Designing a minibinder against the sigma factor EcfG

The binder covers a helical surface of the ECF RNA polymerase sigma factor EcfG, where nonpolar side chains lie among charged and polar ones. The binder is a 67-residue miniprotein. Every structure and outcome described here comes from computational prediction, and none has been measured.

Target sequence: MNDIDEQLREIIPRLRRFALSLTRNASSADDLVQASLERALSSWGSRHADGDLRAWLFAILYRQFLDAHRRTKRYARMLEFFTGRDDAQPSVERTVIAQSTLDAFDRLPTEQRALLLWVSVEGLSYKEVAEILDVPTGTVMSRLSRARQTLRQLSEGEITRPALRRLK

Starting binder: SIEELYKKVLSNPEIGEEVKRKVERFKGKRGSSPELAFRVLIKFLESSSNPKYQKLFKKIEKIKKSQ

This is the structural model for those sequences.
């Protein structure tokens, strides 16, 4: 019985949903999922067979997203400088009174969105998320608590700008 | 079986070469088997909103249903 094949068939739609929530663009989400699957399959032989396949695939996808997101931001900044157009992300510093949790969710920083999606939508355990981020479970718990607090505050219009901080 | 479907798709003159190239790209040199890569490819195509990928998925499903 090929349990891995069944897991992949379940996981791929979940990866796409996650990718779409992060990229906010269906074409970019498709590209991200494709690149992630290519990397996963090309390194398949080096995967620990008794490891959590979901966490492993989400880790690959999240890293690919961060790399692509950073590269895209740098390119957009160059075009803005060169052409004088503002193709960069709209001001996230503006205060927006969110009428729904969905609007507030979209304003969260990338890692906080990922944390909430993994735990609340995908049902990953704190240990699984810790494996994805390569941090202790205590760190996951504190970051998730902060993500929920920020989401609540944005939903109620209490935060005008998220603070930038170095992750430990 | 997925192996039988893969062989039928590869022999199809309309899409066989395209599917072969996509499977090899997914599989990599020393990664998964071609059959696993094909299974993953089918699910990737099925779940995508890209019209090109949906068109290819439908052609594969047509071959599957003709069995």
């Amino acid at each position: 019985m090929n349990d891995i094949d069944e897991q992949l068939r379940e996981i791929i739609p979940r990866l796409r949903r996650f990718a779409l929530s992060l990229t906010r663009n269906a074409s970019s989400a498709d590209d991200l999922v494709q690149a992630s699957l290519e990397r996963a399959l090309s390194s398949w032989g080096s995967r620990h067979a008794d490891g959590d396949l979901r966490a492993w695939l989400f880790a690959i996808l999240y890293r690919q997203f961060l790399d692509a997101h950073r590269r895209t931001k740098r390119y957009a900044r160059m075009l803005e400088f060169f052409t004088g157009r503002d193709d960069a992300q709209p001001s996230v510093e503006r205060t927006v009174i969110a009428q729904s949790t969905l609007d507030a969710f979209d304003r969260l920083p990338t890692e906080q969105r990922a944390l909430l999606l993994w735990v609340s939508v995908e049902g990953l355990s704190y240990k699984e998320v810790a494996e994805i981020l390569d941090v202790p479970t205590g760190t996951v718990m504190s970051r998730l608590s902060r993500a929920r607090q920020t989401l609540r505050q944005l939903s109620e219009g209490e935060i005008t700008r998220p603070a930038l901080r170095r992750l430990k | 079986s997925i192996e039988e479907l893969y062989k039928k798709v590869l022999s199809n003159p309309e899409i066989g070469e395209e599917v072969k190239r996509k499977v090899e790209r997914f599989k990599g040199k020393r990664g998964s088997s071609p059959e696993l890569a094909f299974r993953v490819l089918i699910k990737f195509l099925e779940s995508s909103s890209n019209p090109k990928y949906q068109k290819l998925f439908k052609k594969i499903e047509k071959i599957k249903k003709s069995q």

Each step makes one substitution in the running best, initially the starting binder, and is judged against it.

Step 1. F44, in the binder's third helix, packs against target D30, V33, Q34 and L37. What does F44M do? Result: The variant ranks far lower. Methionine keeps Q34 and L37 but loses D30 and V33, suggesting that a slim, flexible chain cannot cover this patch as the broad ring does.

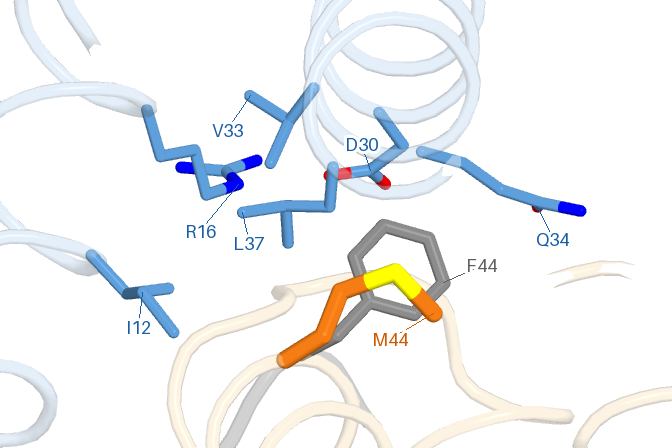
F44M beside target I12, R16, D30, V33, Q34 and L37, with the old side chain gray, the new one orange and target residues blue. Dashes in these pictures mark polar contacts in a single prediction; a bond that most other predictions lack is treated as absent in the text.

Step 2. V40, in the same helix, rests on target I12, L37 and L41. How does V40I fare? Result: It is predicted to diminish binding sharply. Isoleucine keeps these partners and adds L8, so the contacts do not explain the drop. The space may be too tight for an extra carbon.

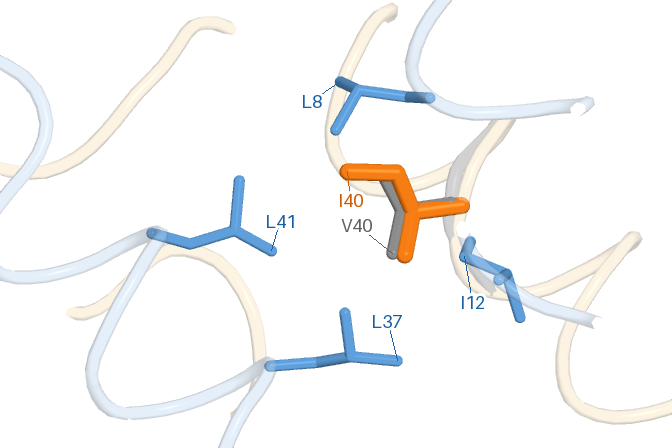
V40I among target L8, I12, L37 and L41.

Step 3. Binder R39, also in the third helix, forms a salt bridge with target D5 and lies near the like-charged R9. What follows from R39H? Result: The ranking is about the same, and R39 stays. Histidine packs and hydrogen-bonds with D5, while binder F26 loses contact with target L37. Relief from repulsion may offset the lost salt bridge.

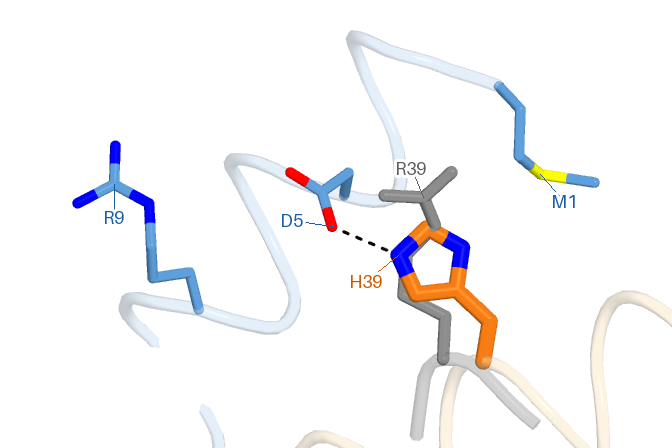
R39H near target M1, D5 and R9.

Step 4. N50, in a binder loop, only grazes target D30. Where does N50M rank? Result: It ranks lower. Methionine packs against S27 and D30, but these polar partners probably offer a nonpolar chain little reward.

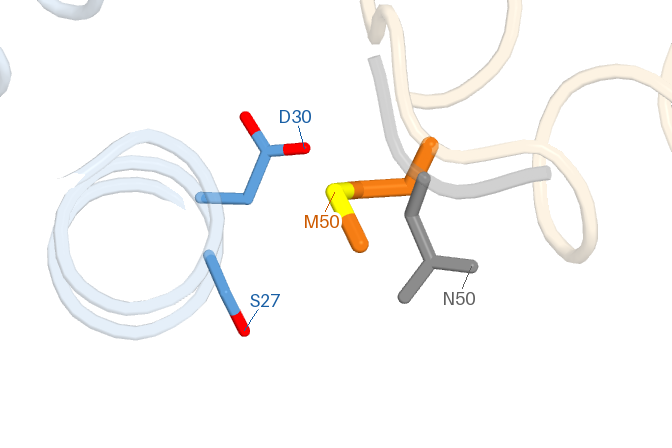
N50M beside target S27 and D30.

Step 5. F26, in the binder's second helix, lies across target Q34, L37, E38 and L41. What is the effect of F26R? Result: Binding is predicted to diminish. Arginine merely brushes L41 and S42, and in the shifted pose binder R30 makes backbone hydrogen bonds with target W44 and G45. These apparently cannot make up for the ring's packing.

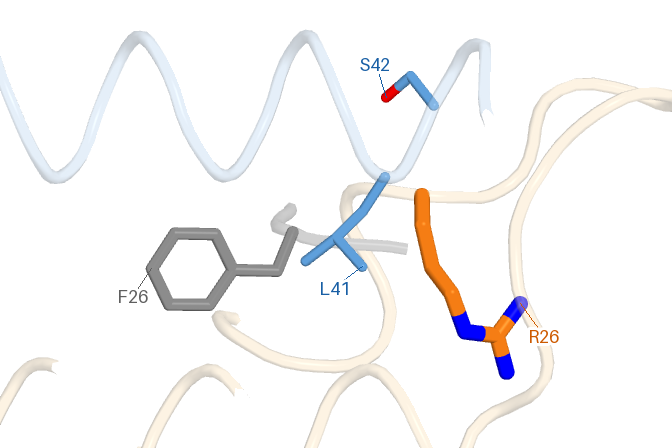
F26R near target L41 and S42, with the old binder laid onto the new pose.

Step 6. R25, also in the second helix, packs against target E38 and forms a salt bridge with it. How does R25T compare? Result: The two rank about level, so R25 remains. Threonine still touches E38 without pairing charges, which suggests the salt bridge contributes little.

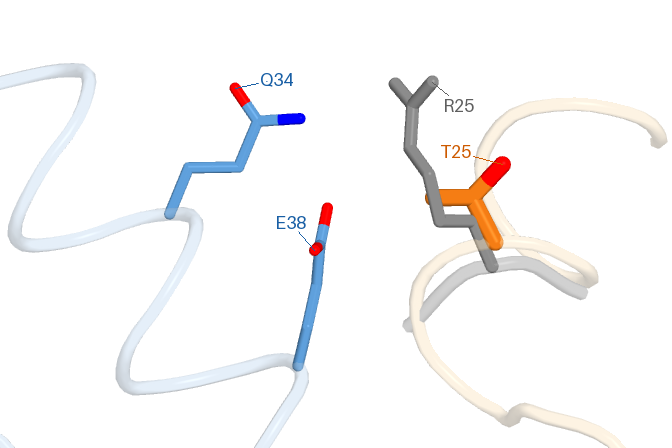
R25T beside target Q34 and E38.

Step 7. Binder R30, in the loop after the second helix, makes only glancing contact with target S42. What happens with R30L? Result: The design ranks much lower, and the prediction cannot place it reliably on the target. So small a contact does not explain this; arginine may help maintain the loop's shape.

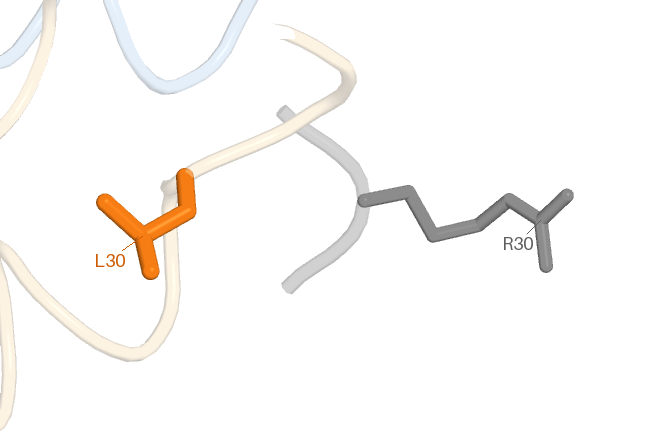
R30L, with the variant laid onto the earlier pose and no target residue close enough to draw.

Step 8. Binder F26 spans target Q34, L37, E38 and L41. What does F26W bring? Result: Predicted binding is essentially unchanged, and F26 is kept. Tryptophan meets the same partners, so the site seems to accept a larger aromatic ring without rewarding it.

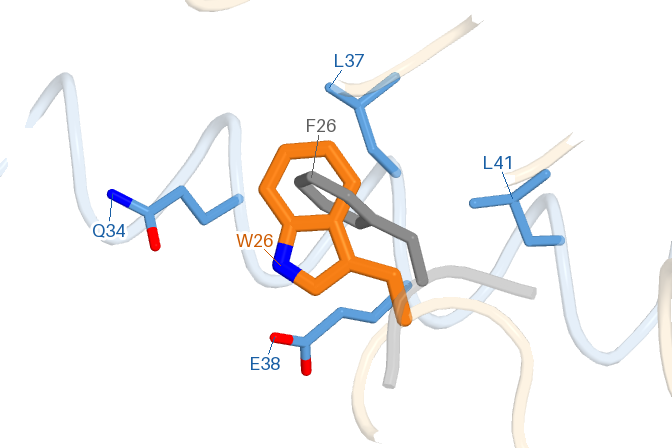
F26W against target Q34, L37, E38 and L41.

Step 9. L36, in the binder's third helix, nestles against target L8, L41 and W44. How does L36D rank? Result: It ranks far lower, with no dependable bound arrangement. Aspartate would bring a charge into a nonpolar cluster, where shedding its water is probably costly.

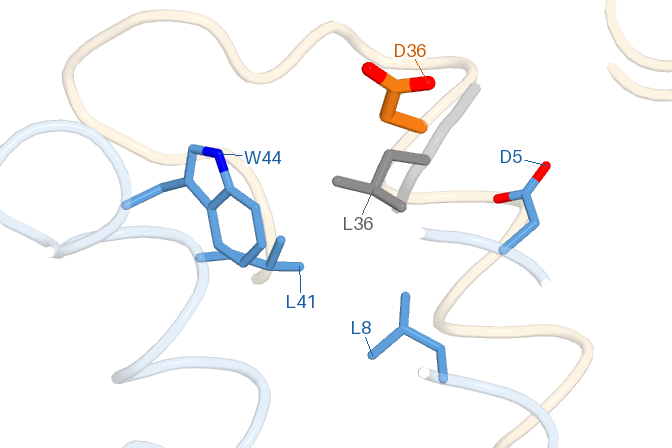
L36D near target D5, L8, L41 and W44.

Step 10. K43, further along that helix, packs against target R9 and I12. What does K43L do? Result: It is predicted to boost binding, and the variant becomes the running best. Leucine keeps both partners and adds L8. It likely suits the nonpolar L8 and I12 better, and it removes a positive charge beside R9.

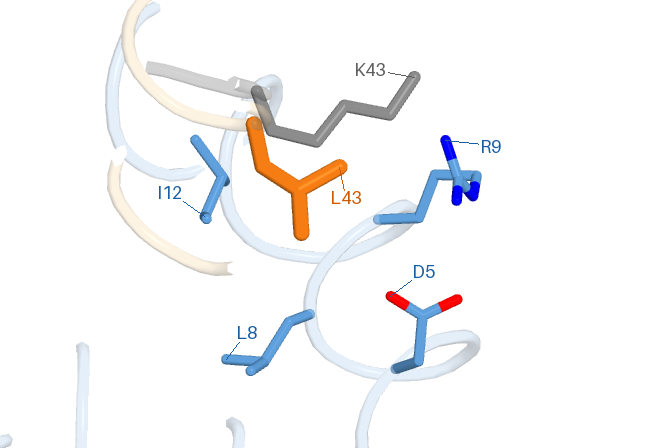
K43L among target D5, L8, R9 and I12.

Step 11. In the running best, binder loop residue S32 touches target L41 and W44 and makes a backbone hydrogen bond with L41. What comes of S32F? Result: The ranking falls steeply, and the binder's placement becomes uncertain. A bulky ring may keep the two backbones from approaching closely, even though its neighbors would be nonpolar.

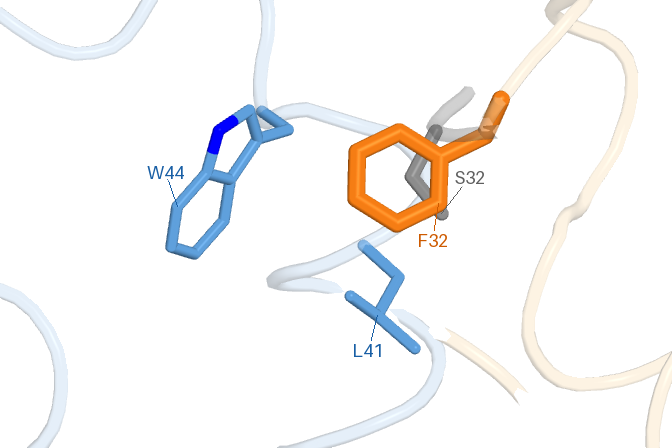
S32F beside target L41 and W44.

Step 12. S47, late in the binder's third helix, hydrogen-bonds with target R16, both through the backbone and by a further bond. How does S47Q fare? Result: It ranks about the same and is not carried forward. Glutamine keeps the backbone bond, loses the other and packs against P13, apparently an even trade.

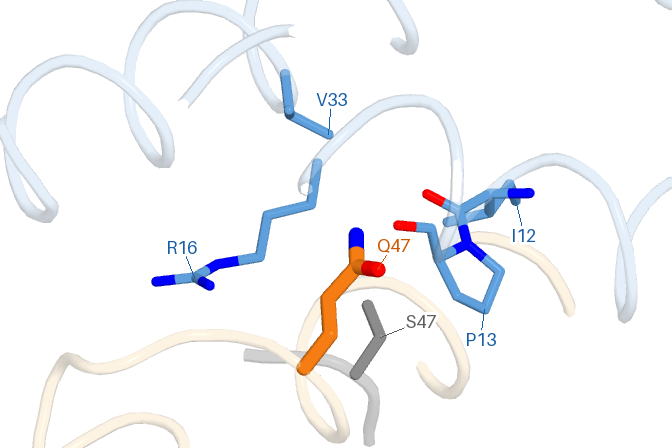
S47Q near target I12, P13, R16 and V33.

Step 13. With K43L in place, binder F26 still covers target Q34, L37, E38 and L41. Where does F26V rank? Result: It ranks lower. Valine reaches only E38 and L41. The binder loop at R30 and G31 gains backbone hydrogen bonds with the target, but binder L43 loses target I12. Nonpolar character without the ring's reach seems insufficient.

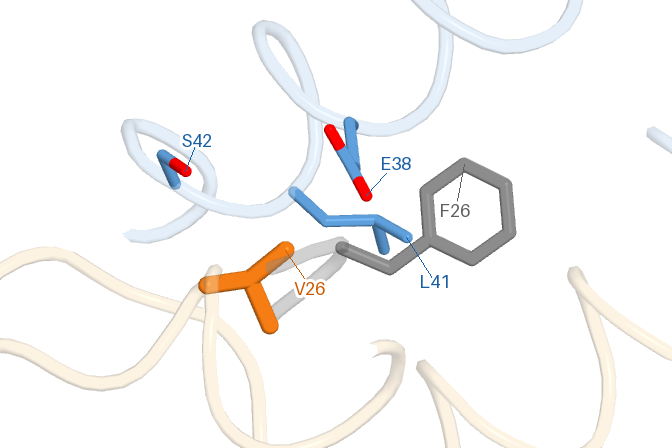
F26V near target E38, L41 and S42, with the old binder laid onto the new pose.

Step 14. F26Q replaces that same ring on target Q34, L37, E38 and L41 with an amide. What is the outcome? Result: The substitution is predicted to diminish binding. Glutamine just skims S42. Binder R30 gains backbone bonds with target W44 and G45, and binder N50 bonds with target S27, but binder L43 leaves target L8 and I12. The ring probably helps seat the whole binder.

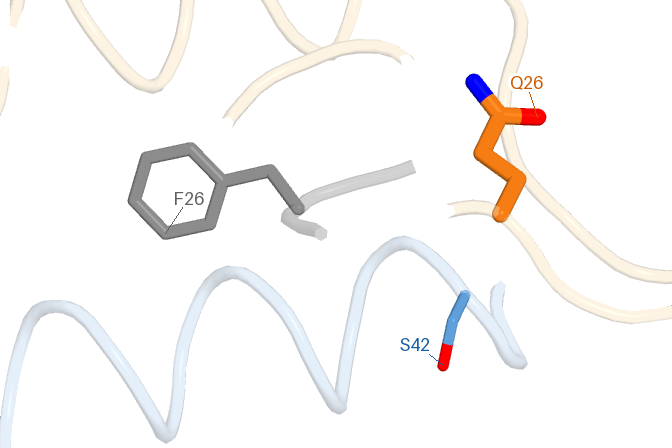
F26Q near target S42, with the old binder laid onto the new pose.

Step 15. Binder V40 now contacts target L37 and L41. How does V40I do alongside L43? Result: It again ranks far lower. Isoleucine adds L8, while binder S32 loses its backbone bond with target L41 and its packing on W44. This fits the idea of a tight space, in which extra bulk pushes the nearby loop away.

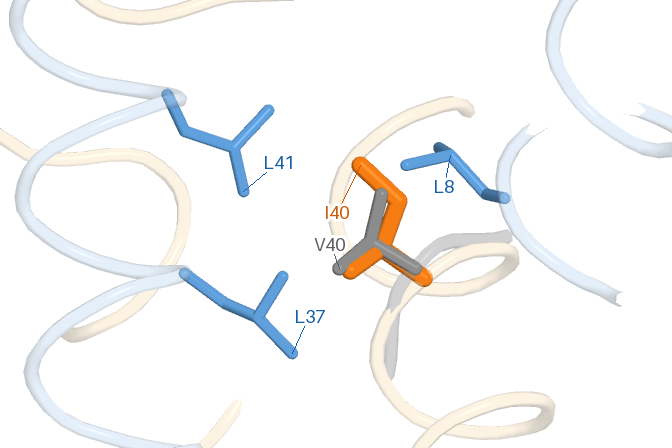
V40I among target L8, L37 and L41.

Step 16. F26E puts a carboxylate where the binder's ring meets target Q34, L37, E38 and L41. What follows? Result: Predicted binding diminishes greatly, and no trustworthy pose emerges. Besides giving up the ring's packing, glutamate would face the like-charged E38, which may be why it is so poorly tolerated.

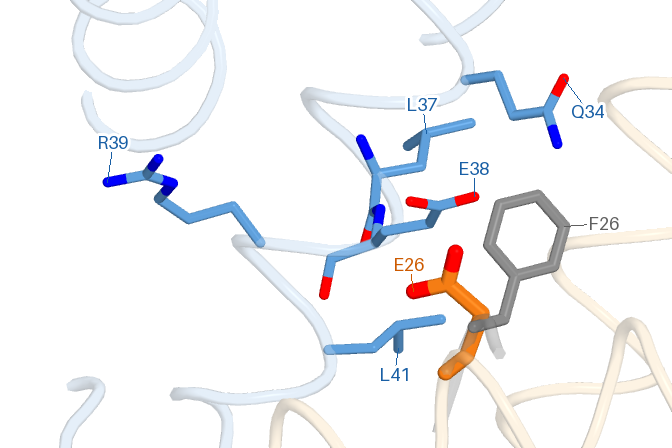
F26E near target Q34, L37, E38, R39 and L41, with the variant laid onto the earlier pose.

Step 17. Binder R39 still packs against target D5 and forms a salt bridge with it. How does R39H fare alongside L43? Result: It ranks higher and joins the running best. Histidine packs against D5 without the salt bridge, so the contacts do not account for the gain. Since R39H made little difference in step 3, its benefit appears to depend on leucine at position 43, one helical turn away.

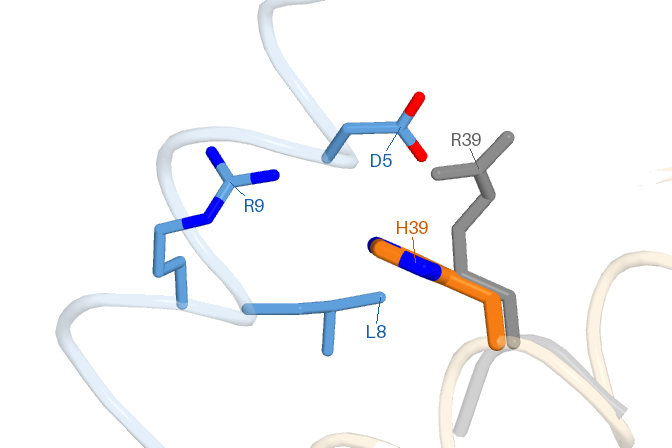
R39H beside target D5, L8 and R9.

The best design overall carries R39H+K43L. It ranks far higher than the starting binder, and its interface is predicted with confidence.

Final binder: SIEELYKKVLSNPEIGEEVKRKVERFKGKRGSSPELAFHVLILFLESSSNPKYQKLFKKIEKIKKSQ

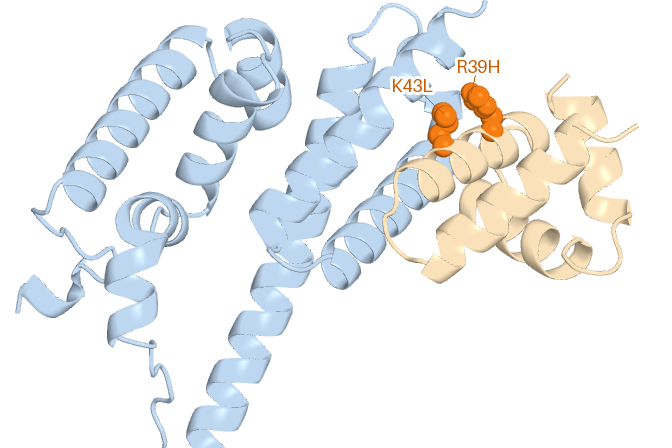
The whole final complex, with the target pale blue, the binder pale orange and the side chains that differ from the start as orange spheres.

For this target, the predictions favor a closely fitted nonpolar core over L8, I12, V33, L37, L41 and W44. On the binder, that means phenylalanine at 44, an aromatic ring at 26 (phenylalanine or tryptophan), valine at 40, and leucine at 36 and 43. They also favor keeping R30 and the small S32, whose backbone bonds with target L41.

At the polar rim, the predictions favor histidine at binder position 39 against target D5 once L43 is present. Binder positions 25 and 47 tolerate the polar alternatives tried. Binder S48 and S49 hydrogen-bond with target D30 and R16 in the final model, though neither was varied.

The predictions argue against acidic residues at binder positions 26 and 36, losing the rings at 26 or 44, extra bulk at 32 or 40, and the nonpolar replacements tried at loop positions 30 and 50. An added contact or a salt bridge does not by itself mean stronger predicted binding.